# Mutating a minibinder against an RNA 2',3'-cyclic phosphodiesterase

The target, an RNA 2',3'-cyclic phosphodiesterase from Alphaproteobacteria: MYRLFAALPVPPEISAPLRKLQKDLPGASWRPEENFHVTLCFYGELSDTQARDLDELLGEIEADAFDLRVEGMGWFGRREPSAVWARIGESDELRALASQCERAARRLGIPLEKHPFTPHITLAYLHGTPLDTVRDWTEAHQAHRSAPFRASLFHLYASIPRRSGGPSRYDPMADYPLRDLRAGFD

The starting 66-residue minibinder: MEFRLVLSYPPYRFWLSPEGRLKIRNVEGNMEREGEFIERFLRRLAKFVEDPEVKRRIAALIEILR

Folding the sequences together gives this model.
Amino acid sequence: MYRLFAALPVPPEISAPLRKLQKDLPGASWRPEENFHVTLCFYGELSDTQARDLDELLGEIEADAFDLRVEGMGWFGRREPSAVWARIGESDELRALASQCERAARRLGIPLEKHPFTPHITLAYLHGTPLDTVRDWTEAHQAHRSAPFRASLFHLYASIPRRSGGPSRYDPMADYPLRDLRAGFD
Amino acid sequence: MEFRLVLSYPPYRFWLSPEGRLKIRNVEGNMEREGEFIERFLRRLAKFVEDPEVKRRIAALIEILR
């Protein structure tokens, strides 16, 4: 069984500047740039049958393409920080797409963890990093902003652990276009 | 053995090898797929395409994959 999640890709003009910030934080396990994504929904371990049914439901989503941007930094793990991330600015379109991805899970009886909607790009998992250190790092980078980038498709990934114990490999299972009214111009 | 660009429908580009294999790559290089992934993606993309010429080209590409 595979751990599956739906996500938006992060283009190189957004990810390359973020990679340059991945330093000077003790205890950080920095995510590789090729793993950067904006999670829409985490489905967890699914059987092959559940994954196929999920793919069919995600393929029925009809949502328009939209713009996103990076707006500052944040972290998870209240008093015991667990991750540091780049914040995605508010987007009704992103919230709606994430909700549709969650609805697909509910239709299949897949339980979902409940948490506030906090769209982000994870930069590191944290191991023993003091809270004040995380606060200082995020404050130092709070002015980071990106140009807008286009969400024109999303993916279903399988997260495959490596035997070496390094960062997981994300294998694409399926791809889903969004409607882009500006498509067809070159 | 060269892949040739056969359809540009931004942000996507579709490439065809001399052996008849298709490859999709978005303009930004964030996605590269071959085979059955392209067929499913093309069928989903066709639902959003209104230009009849683009629809016809997509249908032709799907037939190559069969």

The target site comprises a strand running from P172 to P177, the loop after it, neighboring residues around S152 and L153, and a stretch from D55 to A63. The binder meets it with its sheet, adjoining loops and first helix. All complexes here are predicted, and effects on binding are inferred from their computed interfaces rather than measured.

## R33M, R44Y and L45F

This mutant scores far below the starting design. The model cannot place it reliably, so its contacts are unknown. It gives up the salt bridges from R33 to target D175 and from R44 to target D55, a plausible cost, though the mutations cannot be separated.

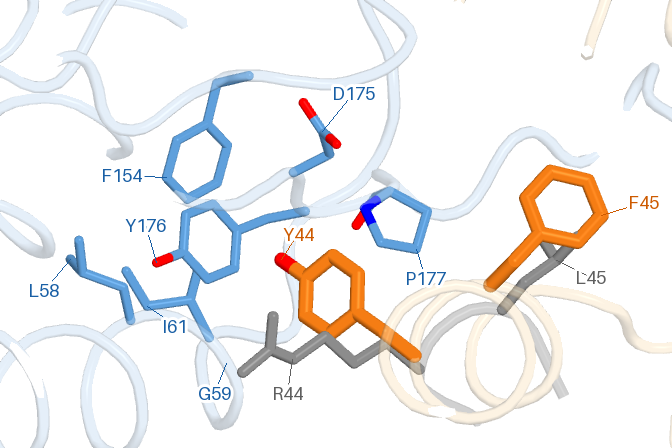
R44Y and L45F laid onto the earlier pose near target G59 and D175–P177, with old side chains gray, new ones orange and target residues blue. Dashes in these pictures mark polar contacts in a single prediction; some don't hold up in repeat predictions, and the text doesn't count them.

## Y12W

Y12W is a better predicted binder and becomes the best design so far. On the second strand, tyrosine hydrogen-bonded to the backbone of target S152, whereas tryptophan rests against S152 and L153. The larger ring's coverage apparently outweighs the lost bond.

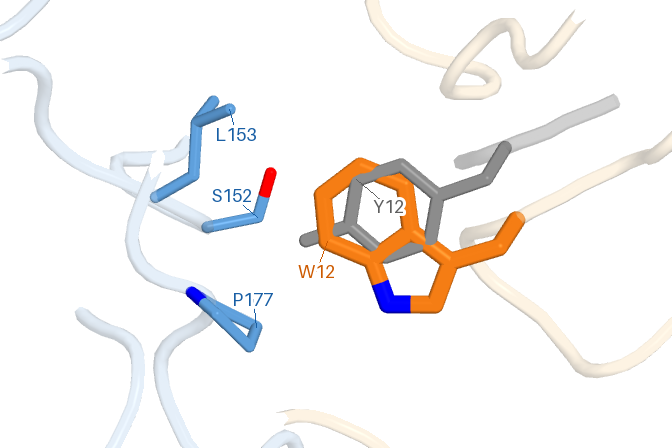
Y12W beside target S152, L153 and P177.

## E28D

E28D ranks about level with the best design so far and is not kept. The loop glutamate touched target R150 and hydrogen-bonded to S152, while the shorter aspartate makes no lasting contact. Those interactions seem to contribute little.

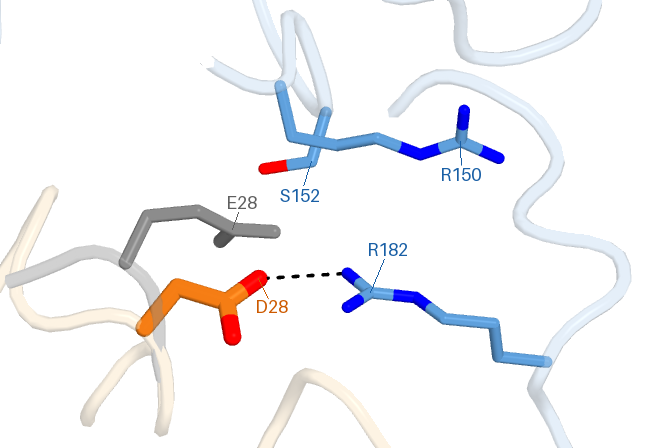
E28D near target R150, S152 and R182.

## V27S and F37R

The pair ranks higher, and both are carried forward. Position 27 stays off the target. On the first helix, F37 lay against target P172 and M173; arginine keeps the M173 contact, hydrogen-bonds to the P172 backbone and forms a salt bridge with D175. That polar fit is the likelier source of the gain, though it is not isolated.

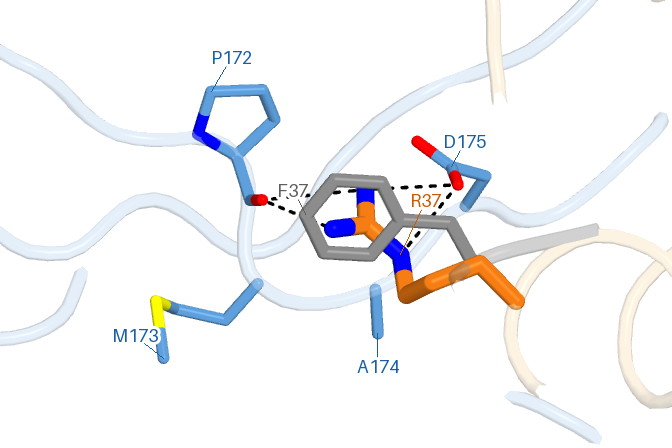
F37R beside target P172–D175.

## E28N, M31I and K47R

By the model, this mutant is less likely to bind, and it is dropped. N28 bonds to the backbone of target R150 in place of S152, and R47 adds a salt bridge with target E62. However, M31 lay across target L153 and D175, whereas the shorter, branched isoleucine only grazes L153 and H155. Lost packing may outweigh the new bridge.

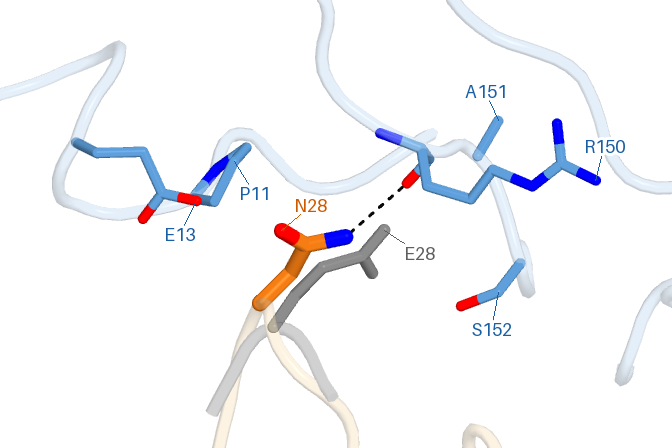
E28N near target P11, E13 and R150–S152.

## P11D and E28N

This pair is a poorer predicted binder and is set aside. N28 again bonds to the backbone of target R150. The binder's P11 sat against target D180; aspartate gains a salt bridge with target R182 but brings a negative charge close to D180. Repulsion, or losing proline's rigidity, could be responsible.

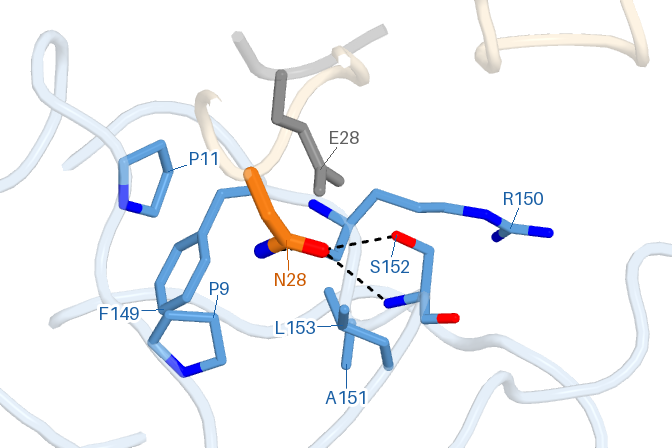
E28N near target P9, P11 and F149–L153.

## W12R, R33E and R37E

The mutant ranks far lower, with no dependable placement, and is discarded. Both replaced arginines paired with target D175, which glutamates would be expected to repel. The ring that covered target S152, L153 and P177 is also gone.

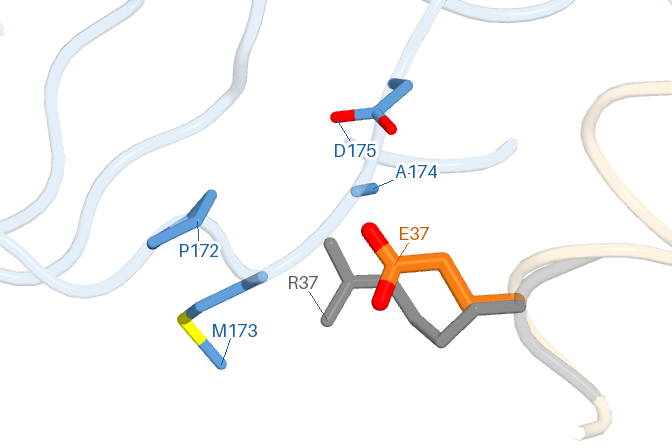
R37E beside target P172–D175.

## F3W, I38A and F48Y

This mutant scores above the best design so far and replaces it. Positions 3 and 38 lie off the interface before and after. Y48 keeps phenylalanine's packing against target E62 and P177–R179 and adds hydrogen bonds to the backbone of I61, A63 and P177. The hydroxyl plausibly anchors the helix, although the other mutations may contribute indirectly.

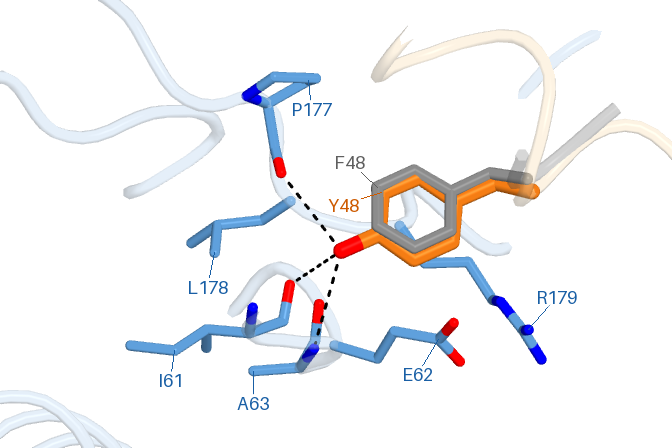
F48Y between target I61–A63 and P177–R179.

## P10R, F41Y and K47Y

These mutations give a much poorer predicted binder and are not retained. The binder's P10 brushed the target's tail, F41 lay against target L153 and D175–P177, and K47 bonded to the backbone of target G59. With no trustworthy pose for the mutant, the contacts cannot identify the cause.

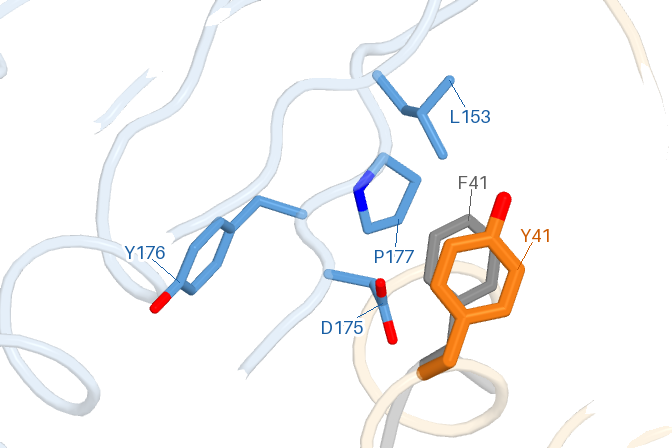
F41Y beside target L153 and D175–P177.

## P10G, E28N and L45F

The model finds this mutant more likely to bind, and it becomes the best design so far. N28 removes a negative charge near target E13, touches target P11 and bonds to the R150 backbone. G10 remains peripheral, and F45 meets target P177 as leucine did. Nearby, the binder's W12 gains a bond to the backbone of target D180, perhaps because glycine lets the loop adjust. E28N and L45F both appeared in lower-ranking mutants, showing how hard it is to judge a mutation within a group.

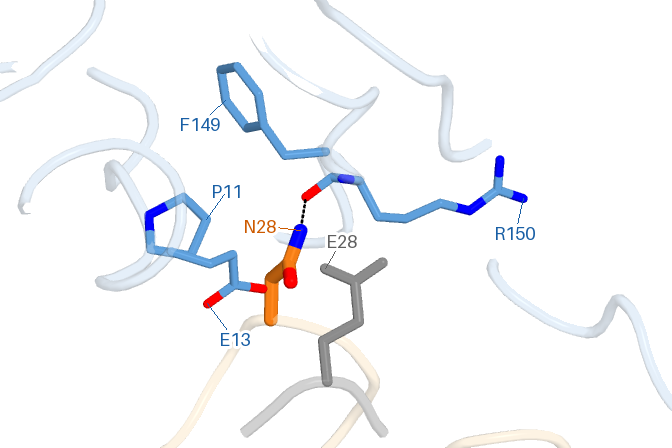
E28N near target P11, E13, F149 and R150, with the old binder laid onto the new pose.

## S8G, K47S and Y48Q

The combination ranks lower and is left behind. Position 8 has no stable contact either way, but S47 loses lysine's bond to target G59. Q48 still reaches target P177 and R179 while giving up E62, A63 and L178, suggesting that a polar side chain cannot replace the ring's breadth.

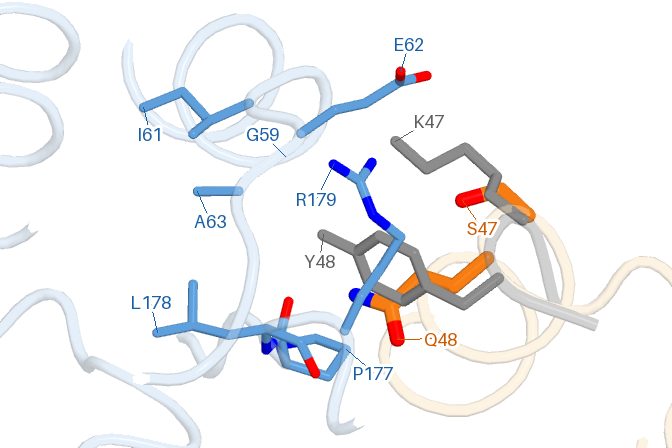
Y48Q and K47S near target G59, I61–A63 and P177–R179.

## R40Y, F41I and K47D

This mutant scores far below the best design so far, which stands. Y40 forfeits arginine's salt bridges with target D55 and E56, I41 keeps target D175 but loses P177, and D47 no longer bonds to target G59. Stripping positive charge from a helix facing an acidic surface probably compounds the lost packing.

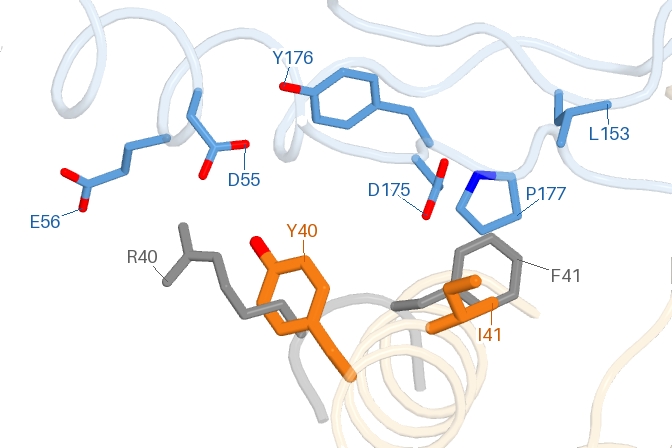
F41I and R40Y near target D55, E56, L153 and D175–P177.

## R44E

R44E alone is far less likely to bind, by the model, and is rejected. The arginine formed a salt bridge with target D55, bonded to the backbone of D55 and D175, and lay against G59, Y176 and P177. The mutant has no reliable pose, consistent with glutamate being unable to donate those bonds and facing like charges.

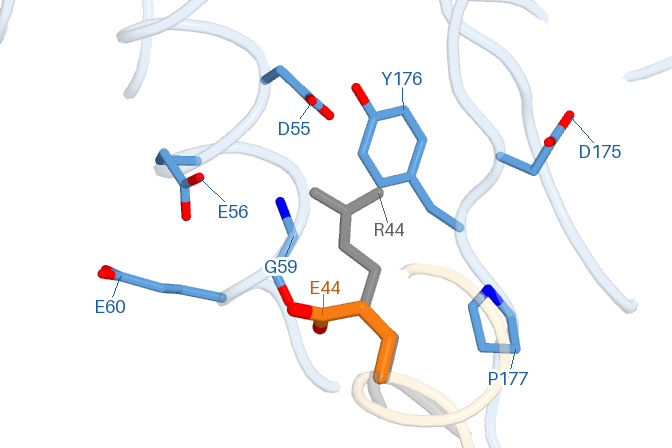
R44E laid onto the earlier pose near target D55, E56, G59, E60 and D175–P177.

## V54Q

V54Q scores much the same as the best design so far and is not adopted. Neither residue at this second-helix position holds a contact with the target, which fits the lack of effect.

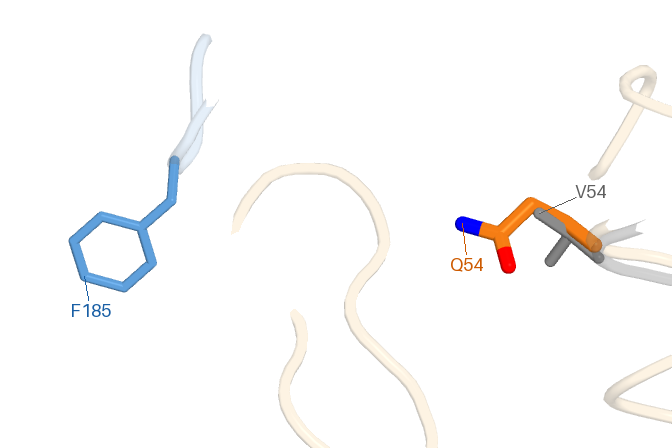
V54Q with target F185.

## G29V

G29V ranks higher and is carried forward. Glycine on the fourth strand scarcely reached target L153, whereas valine settles against it, and the binder's N26 gains a hydrogen bond to target D180. Valine favors strands, so it may steady the sheet as well as add hydrophobic contact.

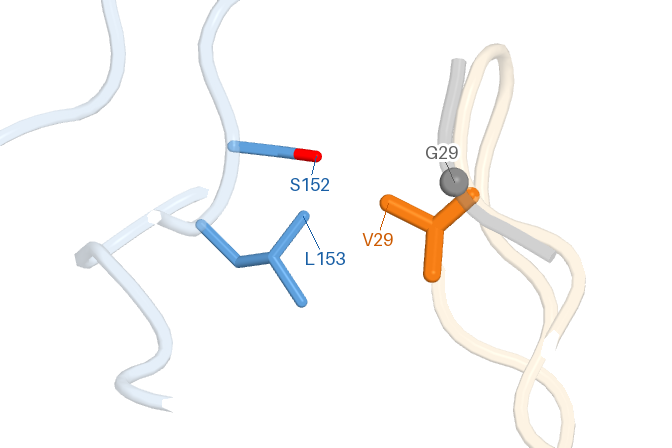
G29V beside target S152 and L153.

## N28P, R44V and Y48F

The mutant is a far poorer predicted binder and is dropped. Its pose shifts. P28 loses the bond to target R150, V44 retains only target P177, and F48 keeps its packing without tyrosine's hydrogen bonds. Hydrophobic contact seems insufficient to replace these polar anchors.

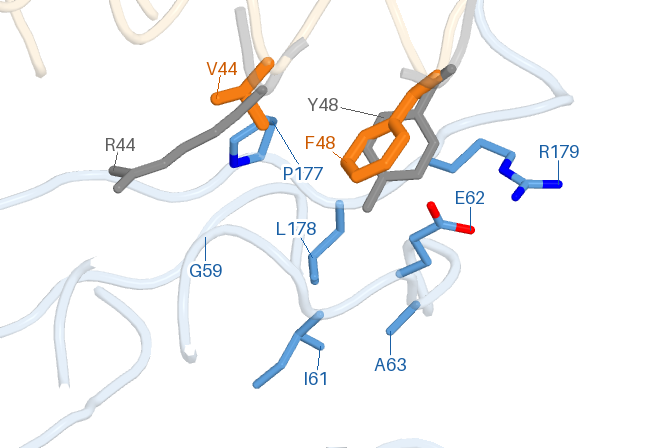
Y48F and R44V near target G59, I61–A63 and P177–R179.

## W12R and R44K

This pair scores far below the best design so far and is not kept. It binds in a different predicted pose, with R12 leaving tryptophan's place by target S152, P177 and D180 to pair with D175. K44 bonds to the backbone of target G59 and I61 instead of D55 and D175. Charge alone may not suffice at position 44, though W12R confounds the comparison.

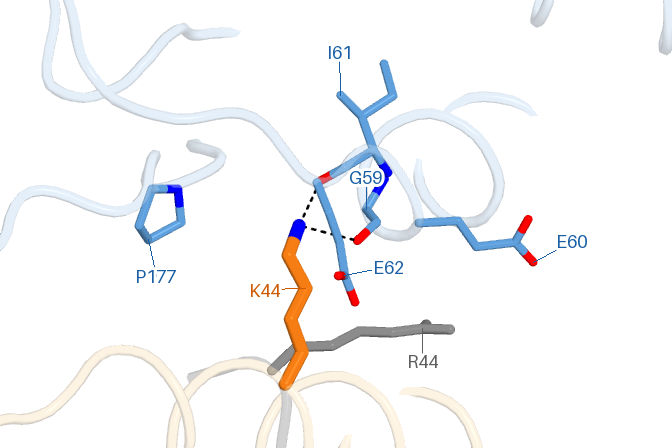
R44K near target G59–E62 and P177, with the old binder laid onto the new pose.

## W12Y, V29Q and R37F

The mutant ranks far lower and is discarded. In a shifted pose, Y12 only skims target S152 and L153, and Q29 still meets L153. F37 keeps target M173 but loses the P172 bond and D175 salt bridge. Reverting positions 12 and 37 probably undoes earlier gains.

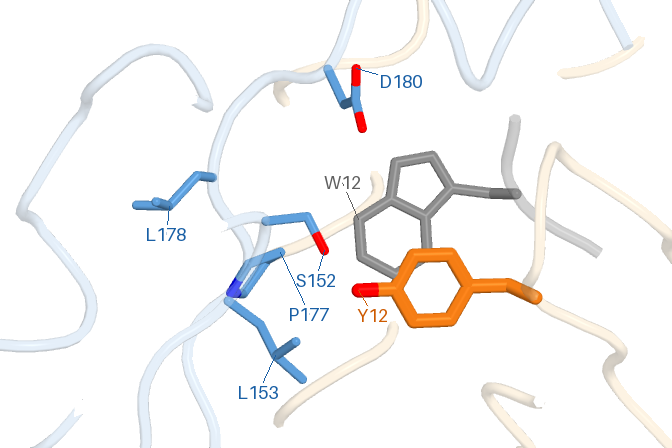
W12Y near target S152, L153, P177, L178 and D180.

## The final design and the target's preferences

The best design overall is the one completed by G29V: MEWRLVLSYGPWRFWLSPEGRLKIRNSNVNMEREGERAERFLRRFAKYVEDPEVKRRIAALIEILR

It carries F3W, P10G, Y12W, V27S, E28N, G29V, F37R, I38A, L45F and F48Y, and is a far better predicted binder than the start, with a confidently modelled interface.

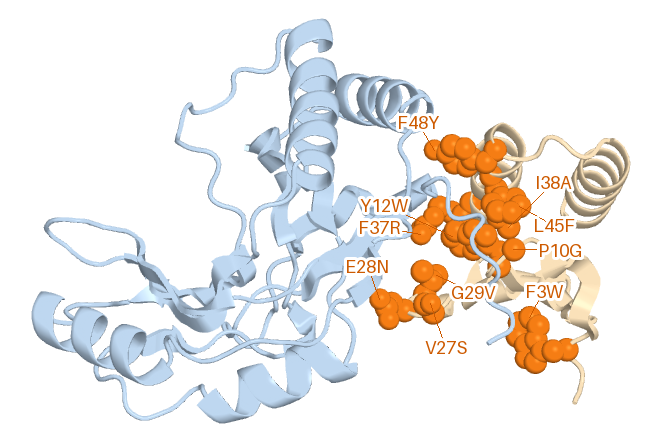
The final complex, with the target pale blue, the binder pale orange and mutated side chains as orange spheres.

The predictions favor a binder that meets this site's acidic residues and exposed backbone with positive charges and hydrogen-bond donors. Arginine at binder position 44, spanning target D55 and D175, has the clearest support. Grouped mutations also point to arginines at 33 and 37 for target D175, R40 toward D55, and K47 for the G59 backbone.

Around target P177, the model prefers aromatic side chains: tryptophan at 12, phenylalanine at 41 and tyrosine at 48, which also bonds to the target backbone. Target L153 suits valine at 29 and probably methionine at 31. Position 28 is more forgiving, and 54 appears to matter little.

The predictions argue against placing acidic residues near target D55, D175 or D180, shrinking the aromatic rings, or trading the helix's hydrogen-bonding side chains for purely hydrophobic ones.